# Redesigning a minibinder for the ATP synthase epsilon chain

The target was the ATP synthase epsilon chain from Chromobacterium violaceum.

Target sequence: MSKMRVEVVSTEQLIFSGEAEFVVAPATEGEIGVYPQHVPLLTRIKPGVLRLKVPGTKEEVLVAVSGGMMEVQPSLITVLADTAIRGEDLDEARANEAKRAAEDALKHATDDMSTAKAHAALAVAIAELKTLDYLKKRAH

Starting binder sequence: GITPPQVIQMGEDVADKLHEIQKREKAAGGPSQESVKEQMEVLREGEKELKKHGKAKGLAKVLIKYVLKRFARMIKALAAQLKALKEAAQ

Backbone model:
Amino acid sequence: MSKMRVEVVSTEQLIFSGEAEFVVAPATEGEIGVYPQHVPLLTRIKPGVLRLKVPGTKEEVLVAVSGGMMEVQPSLITVLADTAIRGEDLDEARANEAKRAAEDALKHATDDMSTAKAHAALAVAIAELKTLDYLKKRAH
Amino acid sequence: GITPPQVIQMGEDVADKLHEIQKREKAAGGPSQESVKEQMEVLREGEKELKKHGKAKGLAKVLIKYVLKRFARMIKALAAQLKALKEAAQ
């Protein structure tokens, strides 16, 4: 199976670096699947689940992403995200609390800065919960 | 100074502009010399805008270099595509 190099980087750390047989990313108009030898592409990533099929593994690597950009080359994919966390590091209770806190902050926001901050937090929490939902479906 | 999230936003804005050109390409039956040149210009303007933040420090500086490298790589790929389109037209 052909492979490509994948790097997933957040503003604070490297989240994933390795090989994948394909990547599915939450692009603006829906999920986009990328296989090796894809033509060059630069696209926006919306909040959601990034899925990586690592060679020799049964289960996909999942990364919750809050948004960002993805660069595709024939043998290299680079994802730069605002916030990214691997599915194995997620905690459902914390993700639900983060969503509730962000919704409360949005309800009480009174200026452009506080509104933007609340929306950013909500995007993170939604991405985490979508990733957790995916993990639950995979386990059942 | 520019923040790390603002650097990512600038990358996203460029990607959005490229997407709009690509939608027009699809509607027109594929890329043309003009649409490829337009995409290269969008990327060059993005490079110019990011380079205005030459005094950025810390993580923002690292991310600017990272995004600039992505833009430069895309320009190189588009330049190769443009060359191929010009040769096919001869």
């Amino acid at each position: 199976m052909s492979k490509m190099r994948v790097e997933v980087v957040s503003t604070e750390q490297l989240i994933f670096s390795g090989e994948a047989e394909f990547v599915v990313a939450p692009a603006t108009e829906g999920e986009i699947g990328v296989y090796p030898q894809h033509v060059p592409l630069l696209t926006r990533i919306k909040p959601g689940v990034l899925r990586l099929k690592v060679p020799g593994t049964k289960e996909e690597v999942l990364v919750a992403v809050s948004g960002g950009m993805m660069e595709v080359q024939p043998s290299l994919i680079t994802v730069l995200a605002d916030t990214a966390i691997r599915g194995e590091d997620l905690d459902e209770a914390r993700a639900n609390e983060a969503k509730r806190a962000a919704e409360d902050a949005l309800k009480h926001a009174t200026d452009d800065m506080s509104t933007a901050k609340a929306h950013a937090a909500l995007a993170v929490a939604i991405a985490e919960l979508k990733t957790l939902d995916y993990l639950k479906k995979r386990a059942h | 100074g520019i923040t790390p999230p603002q650097v990512i936003q600038m990358g996203e804005d460029v990607a959005d502009k490229l997407h709009e050109i690509q939608k027009r390409e699809k509607a027109a039956g594929g890329p043309s010399q003009e649409s490829v040149k337009e995409q290269m210009e969008v990327l060059r303007e993005g490079e110019k805008e990011l380079k205005k933040h030459g005094k950025a420090k810390g993580l923002a500086k690292v991310l600017i270099k990272y995004v600039l490298k992505r833009f430069a790589r895309m320009i190189k790929a588009l330049a190769a595509q443009l060359k191929a389109l010009k040769e096919a037209a001869q």

All structures and binding outcomes described here were predicted by computation, and none was measured.

## Trial 1: Y66V

Y66, on the binder's third helix, rested against target L80. Versus the starting design, which served as the first reference, the Y66V variant was predicted to be the weaker binder.

Valine only grazed L80, and the salt bridge from binder E12 to target R44 also disappeared. The shorter side chain probably lacked the reach to cover this part of the target's sheet.

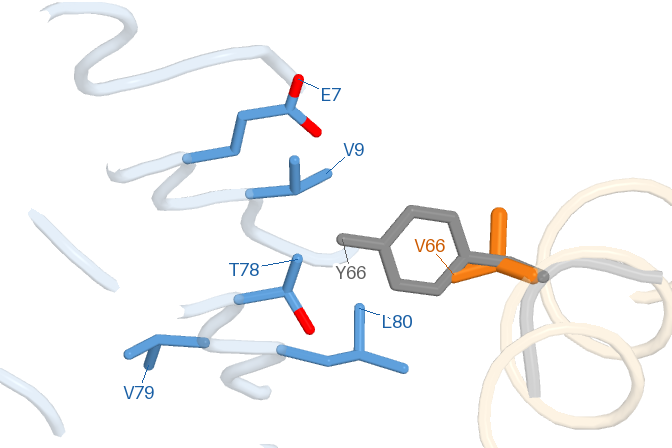
Y66V near target E7, V9, T78 and L80, with the old side chain in gray, the new one in orange and target residues in blue. The close-ups each come from a single predicted structure, whose polar contacts are dashed; a bond that most other predictions lack is treated as absent in the text.

## Trial 2: M74L

Further along the third helix, M74 lay across target P40, L41 and L42. With M74L installed, the design was expected to be an inferior binder, so methionine stayed.

Leucine kept only the contact with P40. The flexible, unbranched methionine may have followed this hydrophobic surface more easily than a branched side chain could.

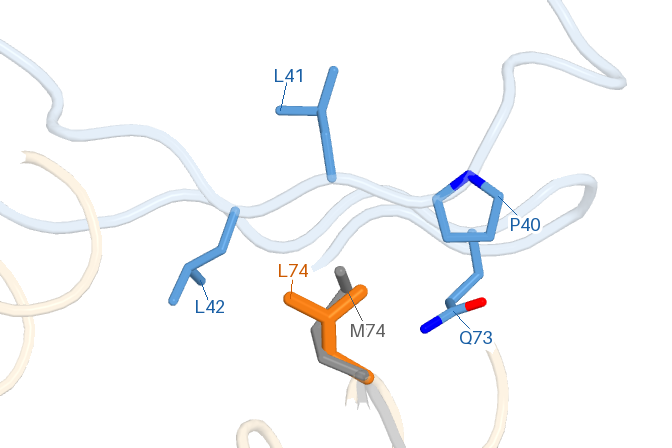
M74L beside target P40, L41, L42 and Q73.

## Trial 3: Q22F+M74L

This trial paired M74L with a replacement of Q22, a first-helix residue that skimmed target L41. Modelled binding showed a loss relative to the reference.

F22 found no lasting partner on the target. L74 reached target P40, L41 and L42 this time, so missing contacts could not be the whole explanation for the two leucine variants. How closely the side chain fitted may also have mattered.

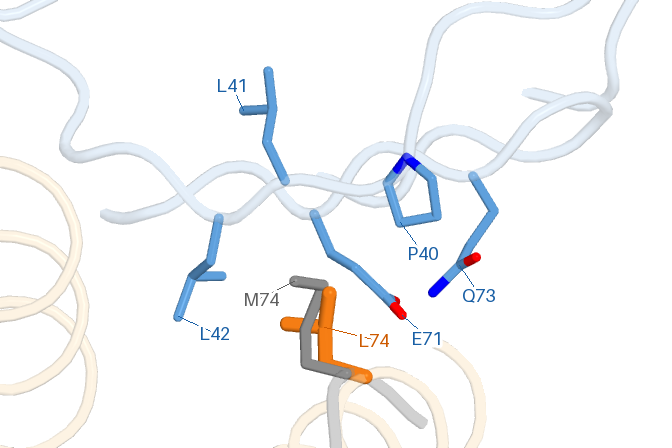
M74L in the Q22F+M74L variant, with target P40, L41, L42, E71 and Q73.

## Trial 4: I8H

I8, on the first helix, touched target T11, L80 and D82. With I8H introduced, predicted affinity held steady, and the reference was unchanged.

Histidine stayed against L80 and D82 and formed hydrogen bonds to T11 and D82. This partly polar site seemed to accept either chemistry, perhaps because the new bonds only repaid the cost of taking polar groups out of water.

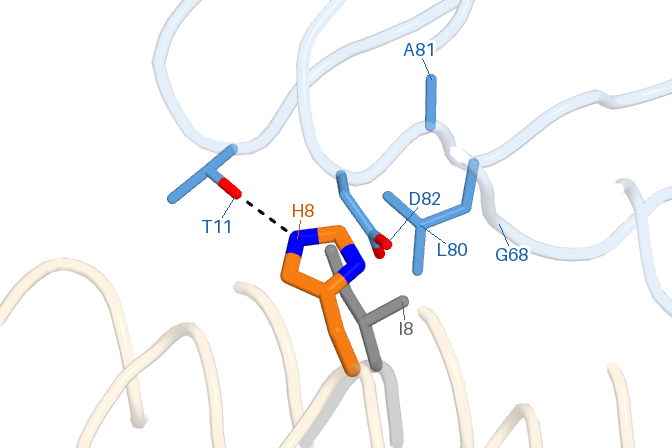
I8H among target T11, G68, L80, A81 and D82.

## Trial 5: G11L

G11, on the first helix, made only glancing contact with target M69. Compared with the reference, the G11L variant was predicted to bind far more weakly.

The variant could not be placed reliably on the target. Glycine lets a helix approach another surface very closely, and leucine probably needed more room than the gap offered.

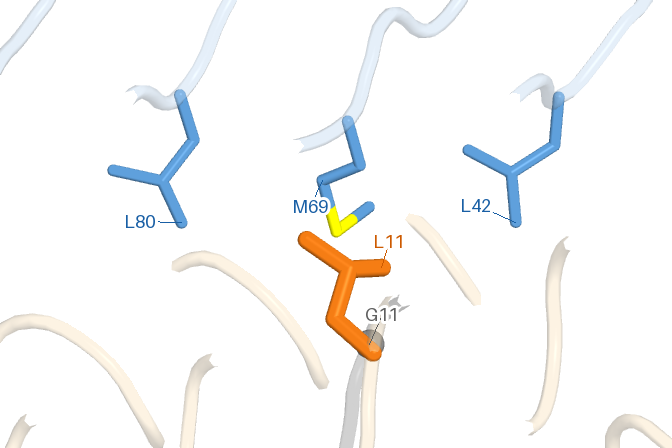
G11L laid onto the earlier design's pose, near target L42, M69 and L80.

## Trial 6: E12N+M74V

Binder E12, on the first helix, formed a salt bridge with target R44 and a hydrogen bond to the backbone of target G68, while sitting near the like-charged target D82. M74 covered target P40 to L42. Carrying E12N+M74V, the design was expected to be a much poorer binder.

N12 still touched R44 and G68 but made neither polar link, and V74 met target L42 and E71. Losing the charge pair and shrinking the hydrophobic side chain could both have contributed.

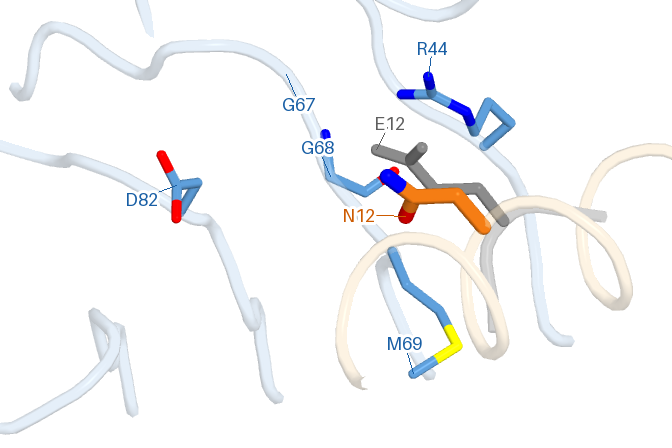
E12N in the E12N+M74V variant, with target R44, G68, M69 and D82.

## Trial 7: E12N+V67Y

The same replacement of binder E12, the partner of target R44, came with one at V67, which leaned on target M69 from the third helix. The computed result was a large loss in binding relative to the reference.

No dependable arrangement of the complex emerged. Tyrosine may have crowded M69, although its effect could not be separated from that of E12N.

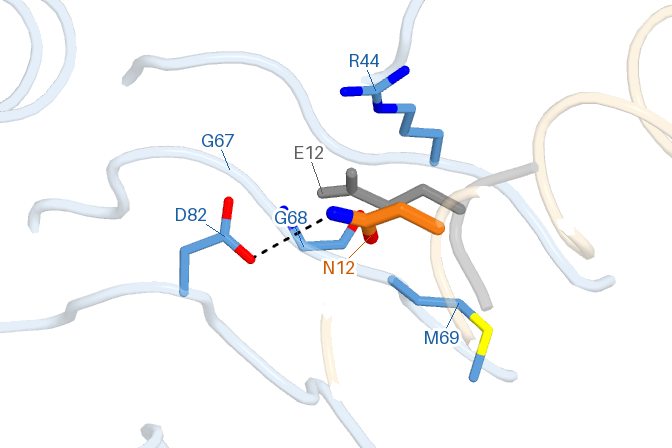
E12N in the E12N+V67Y variant, with target R44, G68, M69 and D82.

## Trial 8: A15L+L63Q

A15, on the first helix, nestled against target L42, T43 and R44, while L63, on the third, met target T11 and L80. With A15L+L63Q introduced, predicted affinity fell sharply.

The binder's position became uncertain, leaving no contacts to interpret. Leucine's branched shape may have fitted poorly at position 15, or glutamine may have brought a polar group into a largely hydrophobic contact.

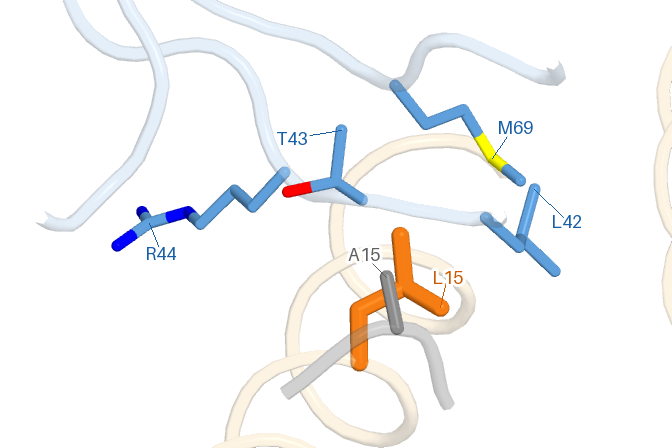
A15L next to target L42, T43, R44 and M69.

## Trial 9: L59R

L59, early in the third helix, sat against target T11. Versus the reference, the L59R variant was predicted to be the stronger binder, and it became the new reference.

R59 lay against the target's E12, in a polar loop that plausibly suited a long, positive side chain. Elsewhere, binder R70 gained a salt bridge to target E7 and binder P5 met target T11. Binder L63 and Y66 eased away from target L80, and binder K23 lost its salt bridge to target E29, so the benefit may have involved a wider resettling of the interface.

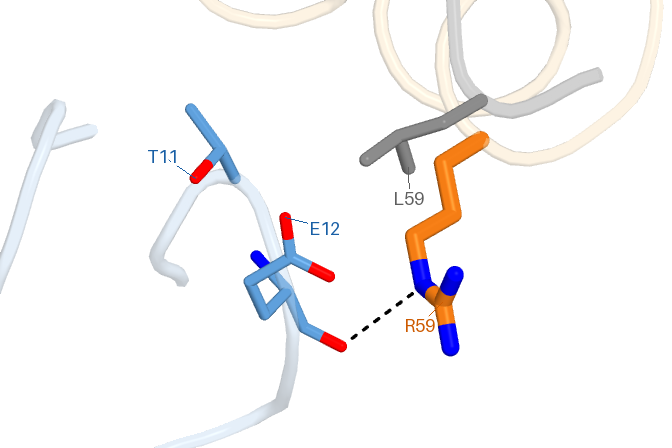
L59R beside target T11 and E12.

## Trial 10: L43K+L63F

L43, on the second helix, just reached target L42, and L63 now brushed target V9, S10, T11 and L80. With L43K+L63F installed, the design was expected to be far inferior to the L59R reference.

There was no trustworthy model of the bound state. Lysine might have disturbed the packing between the binder's own helices, or phenylalanine might have been too bulky for the interface.

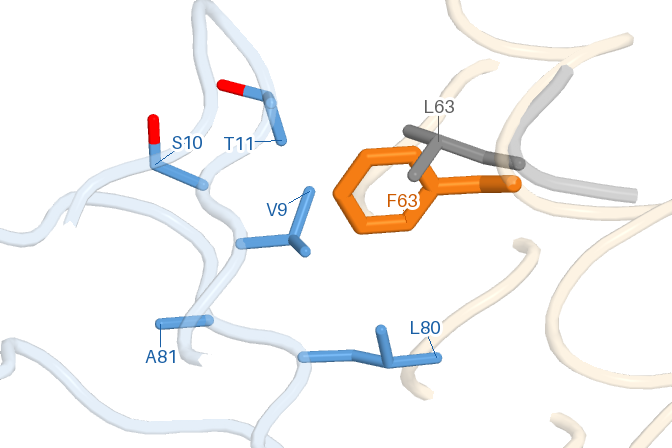
L63F near target V9, S10, T11, L80 and A81.

## Trial 11: E12H

Binder E12, still linked to target R44 and the G68 backbone, was replaced on its own here. Modelled binding for E12H showed a large loss against the reference.

Histidine touched both residues and hydrogen-bonded to target D82, but gave up the salt bridge and the backbone bond. Binder R70 also lost its bridge to target E7. A flexible, charged side chain probably suited this spot better than a rigid, mostly neutral ring.

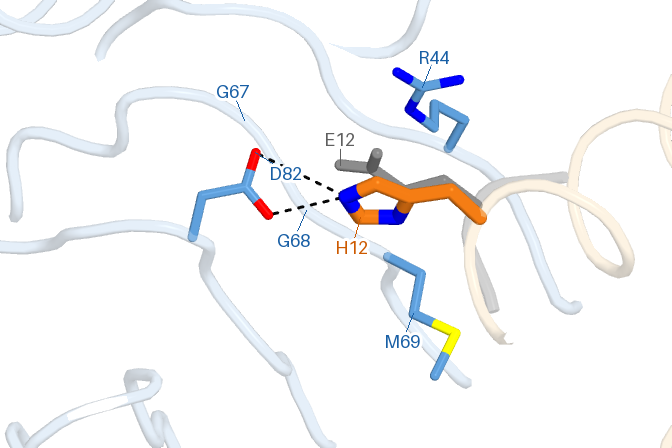
E12H among target R44, G68, M69 and D82.

## Trial 12: E12Y+A77M

Binder E12, paired with target R44, was replaced together with A77, which touched target P40 from the third helix. With E12Y+A77M introduced, computed affinity dropped steeply.

Y12 kept the bond to the target's G68 backbone and reached target M69, but formed no salt bridge. M77 spread over target P40, Q73 and P74. The extra contacts did not explain the result, though the missing charge pair at position 12 offered a possible cause.

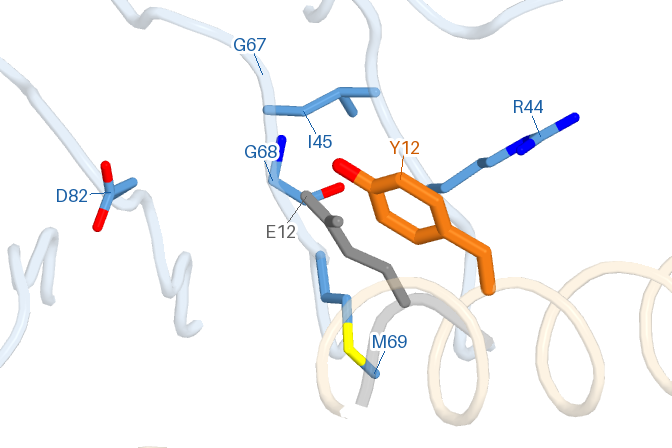
E12Y with target R44, I45, G68, M69 and D82.

## Trial 13: G11K

This trial returned to G11, at the fringe of target M69. Set against the reference, the G11K variant was predicted to be much the weaker binder.

As with leucine, no convincing bound position was found. A hydrophobic side chain and a charged one had now behaved alike, which suggested that size was the problem.

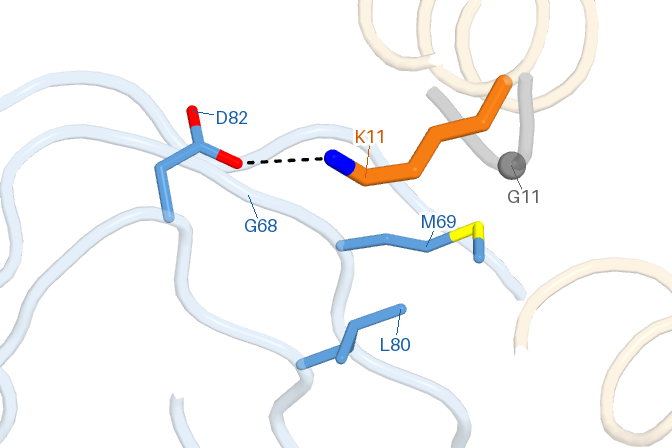
G11K near target G68, M69, L80 and D82.

## Trial 14: R70N+M74K

On the third helix, R70 formed salt bridges with target E7 and E71 and a hydrogen bond with target T78, while M74 covered target P40 to L42. With R70N+M74K in place, the design was expected to be an equivalent binder, and it was not carried forward.

N70 kept the T78 bond and contact with E71, whereas K74 only skimmed the target. Binder Y66 returned to target L80, which may have compensated in part, but the contacts did not fully explain why these losses were tolerated.

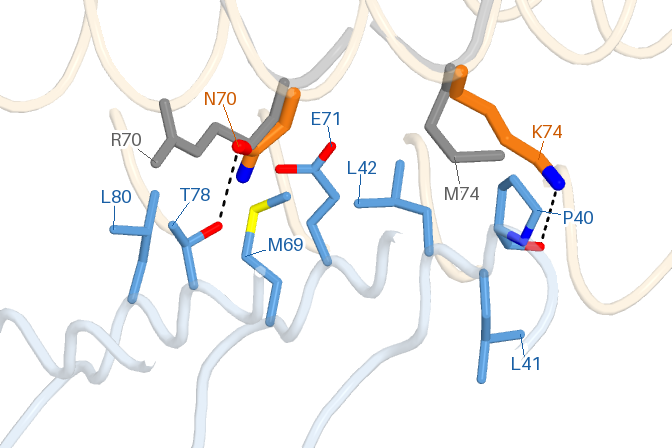
R70N+M74K with target P40, L41, L42, E71 and T78.

## Trial 15: G11A+E12K

G11 lay just within reach of target M69, and binder E12 sat between the positive target R44 and the negative target D82. Predicted binding for G11A+E12K showed a gain, and this variant, which retained L59R, became the reference.

K12 formed a salt bridge with D82 and still touched target R44 and G68, although R44 was now the nearby like charge. A11 only grazed M69, and binder Y66 regained target L80. Position 12 apparently could pair with either charged neighbor, and alanine may have steadied the helix while remaining small enough to fit. Neither replacement was tested alone.

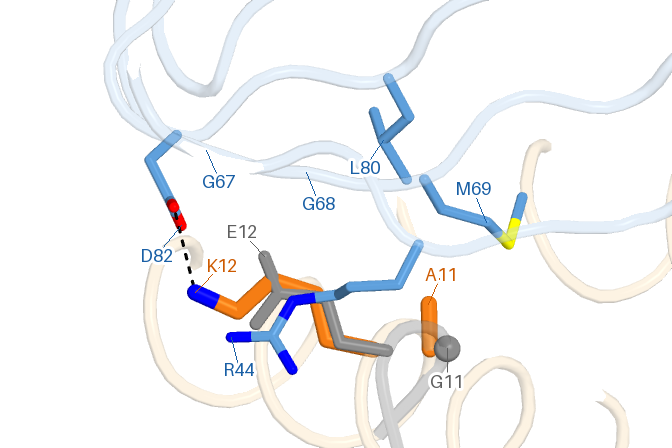
G11A+E12K with target R44, G68, M69, L80 and D82.

## Trial 16: P5E+R24K

On the first helix, P5 lightly touched target T11, and R24 had no consistent target partner. The P5E+R24K variant was predicted to bind about as well as the reference, which stayed in place.

E5 settled against T11, while K24 remained unengaged. Both positions were probably too peripheral for these replacements to matter much.

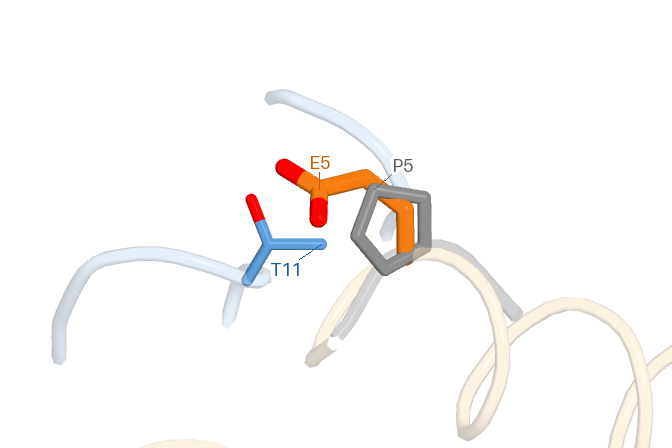
P5E beside target T11.

## Trial 17: A15E+R70A

A15 rested on target T43 and R44, and R70 bridged target E7 and E71. With A15E+R70A installed, the design was expected to be a superior binder, and it took over as the reference.

E15 formed a salt bridge with R44 and lay along target L42, T43 and M69. Binder K12 lost its close like-charge encounter with R44 and gained a backbone hydrogen bond with it. A70 simply touched E71, and binder Y66 reached E7. Glutamate plausibly gave R44 back an acidic partner after E12K had removed one, though R70A may have shared in the gain.

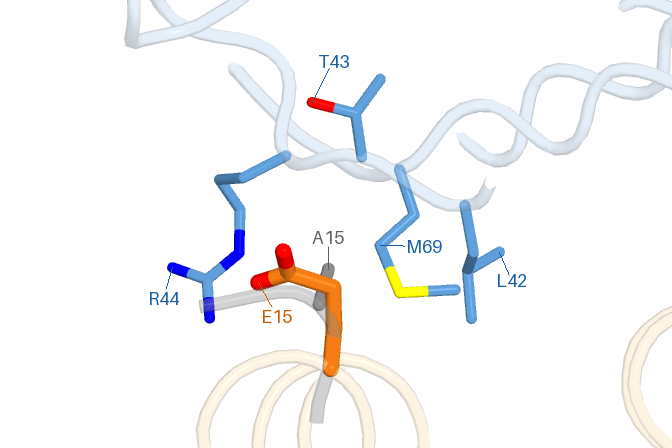
A15E against target L42, T43, R44 and M69.

## Trial 18: A77H

A77 still sat against target P40. Computed binding for the A77H variant came out level with the reference, so alanine was kept.

Histidine touched the same proline, and binder I8 picked up a contact with target L80. There seemed to be room for a larger residue at this edge, but no new partner for the ring.

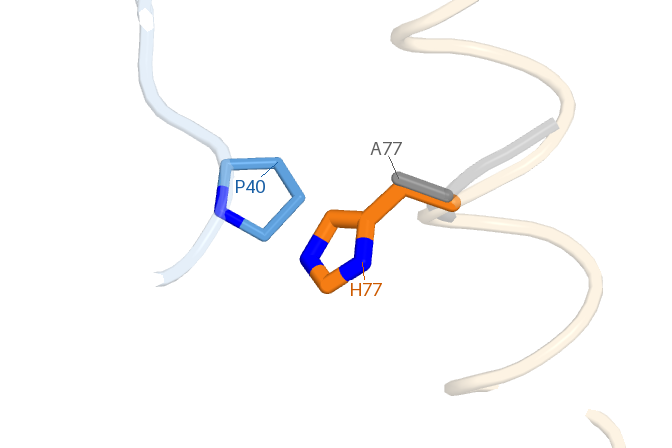
A77H beside target P40.

## Trial 19: I8V+H19R

On the first helix, I8 touched target T11 and H19 hydrogen-bonded to target E29. With I8V+H19R introduced, predicted affinity stayed about the same, and neither replacement was kept.

V8 met target T11 and L80, while R19 formed a salt bridge with E29 and a hydrogen bond with target T28. Binder L63 gained contact with L80 as Y66 lost it. Charge pairs at an interface's rim compete with water, which may explain why the new one brought no net benefit.

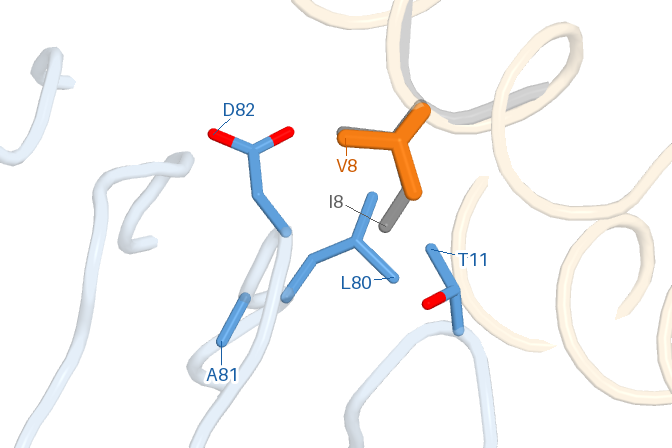
I8V near target T11, L80, A81 and D82.

## The final design: G11A+E12K+A15E+L59R+R70A

The best design came from trial 17 and included the replacements kept in trials 9 and 15. It was predicted to bind far better than the starting design, with a confidently modelled interface.

Final binder sequence: GITPPQVIQMAKDVEDKLHEIQKREKAAGGPSQESVKEQMEVLREGEKELKKHGKAKGRAKVLIKYVLKAFARMIKALAAQLKALKEAAQ

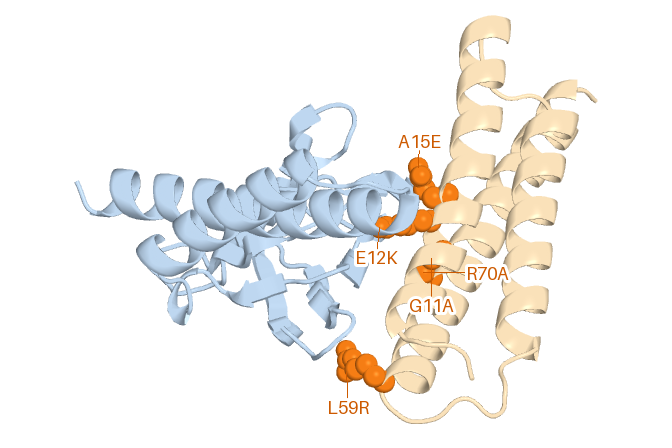
The whole final complex, with the target in pale blue, the binder in pale orange and the side chains that differ from the start as orange spheres.

## What this target wants from a binder

On the binder's first helix, the predictions favored charges that complemented target R44 and D82: lysine at position 12 for D82, and acidic residues at 15 and 16 for R44. Position 11, facing target M69, was best kept as small as glycine or alanine. Because G11A, E12K, A15E and R70A arrived in pairs, their individual contributions remained unresolved.

On the third helix, they favored arginine at 59 against the target's T11 to Q13 loop, the only gain traced to a single replacement. Tyrosine at 66 covered target E7, V9, T78 and L80, methionine at 74 covered target P40 to L42, and R73, which was never varied, paired with target E71. The salt bridges from position 70 appeared dispensable, and binder positions 5, 8, 19, 24 and 77 tolerated some variation.

The predictions argued against large side chains at binder position 11, valine at 66 and leucine at 74. Every variant with asparagine, histidine or tyrosine at 12 fared much worse, as did the pairs that altered L63 or V67, although those two positions were never tested alone. Overall, the predictions favored a close fit with well-matched charges over simply touching more of the target.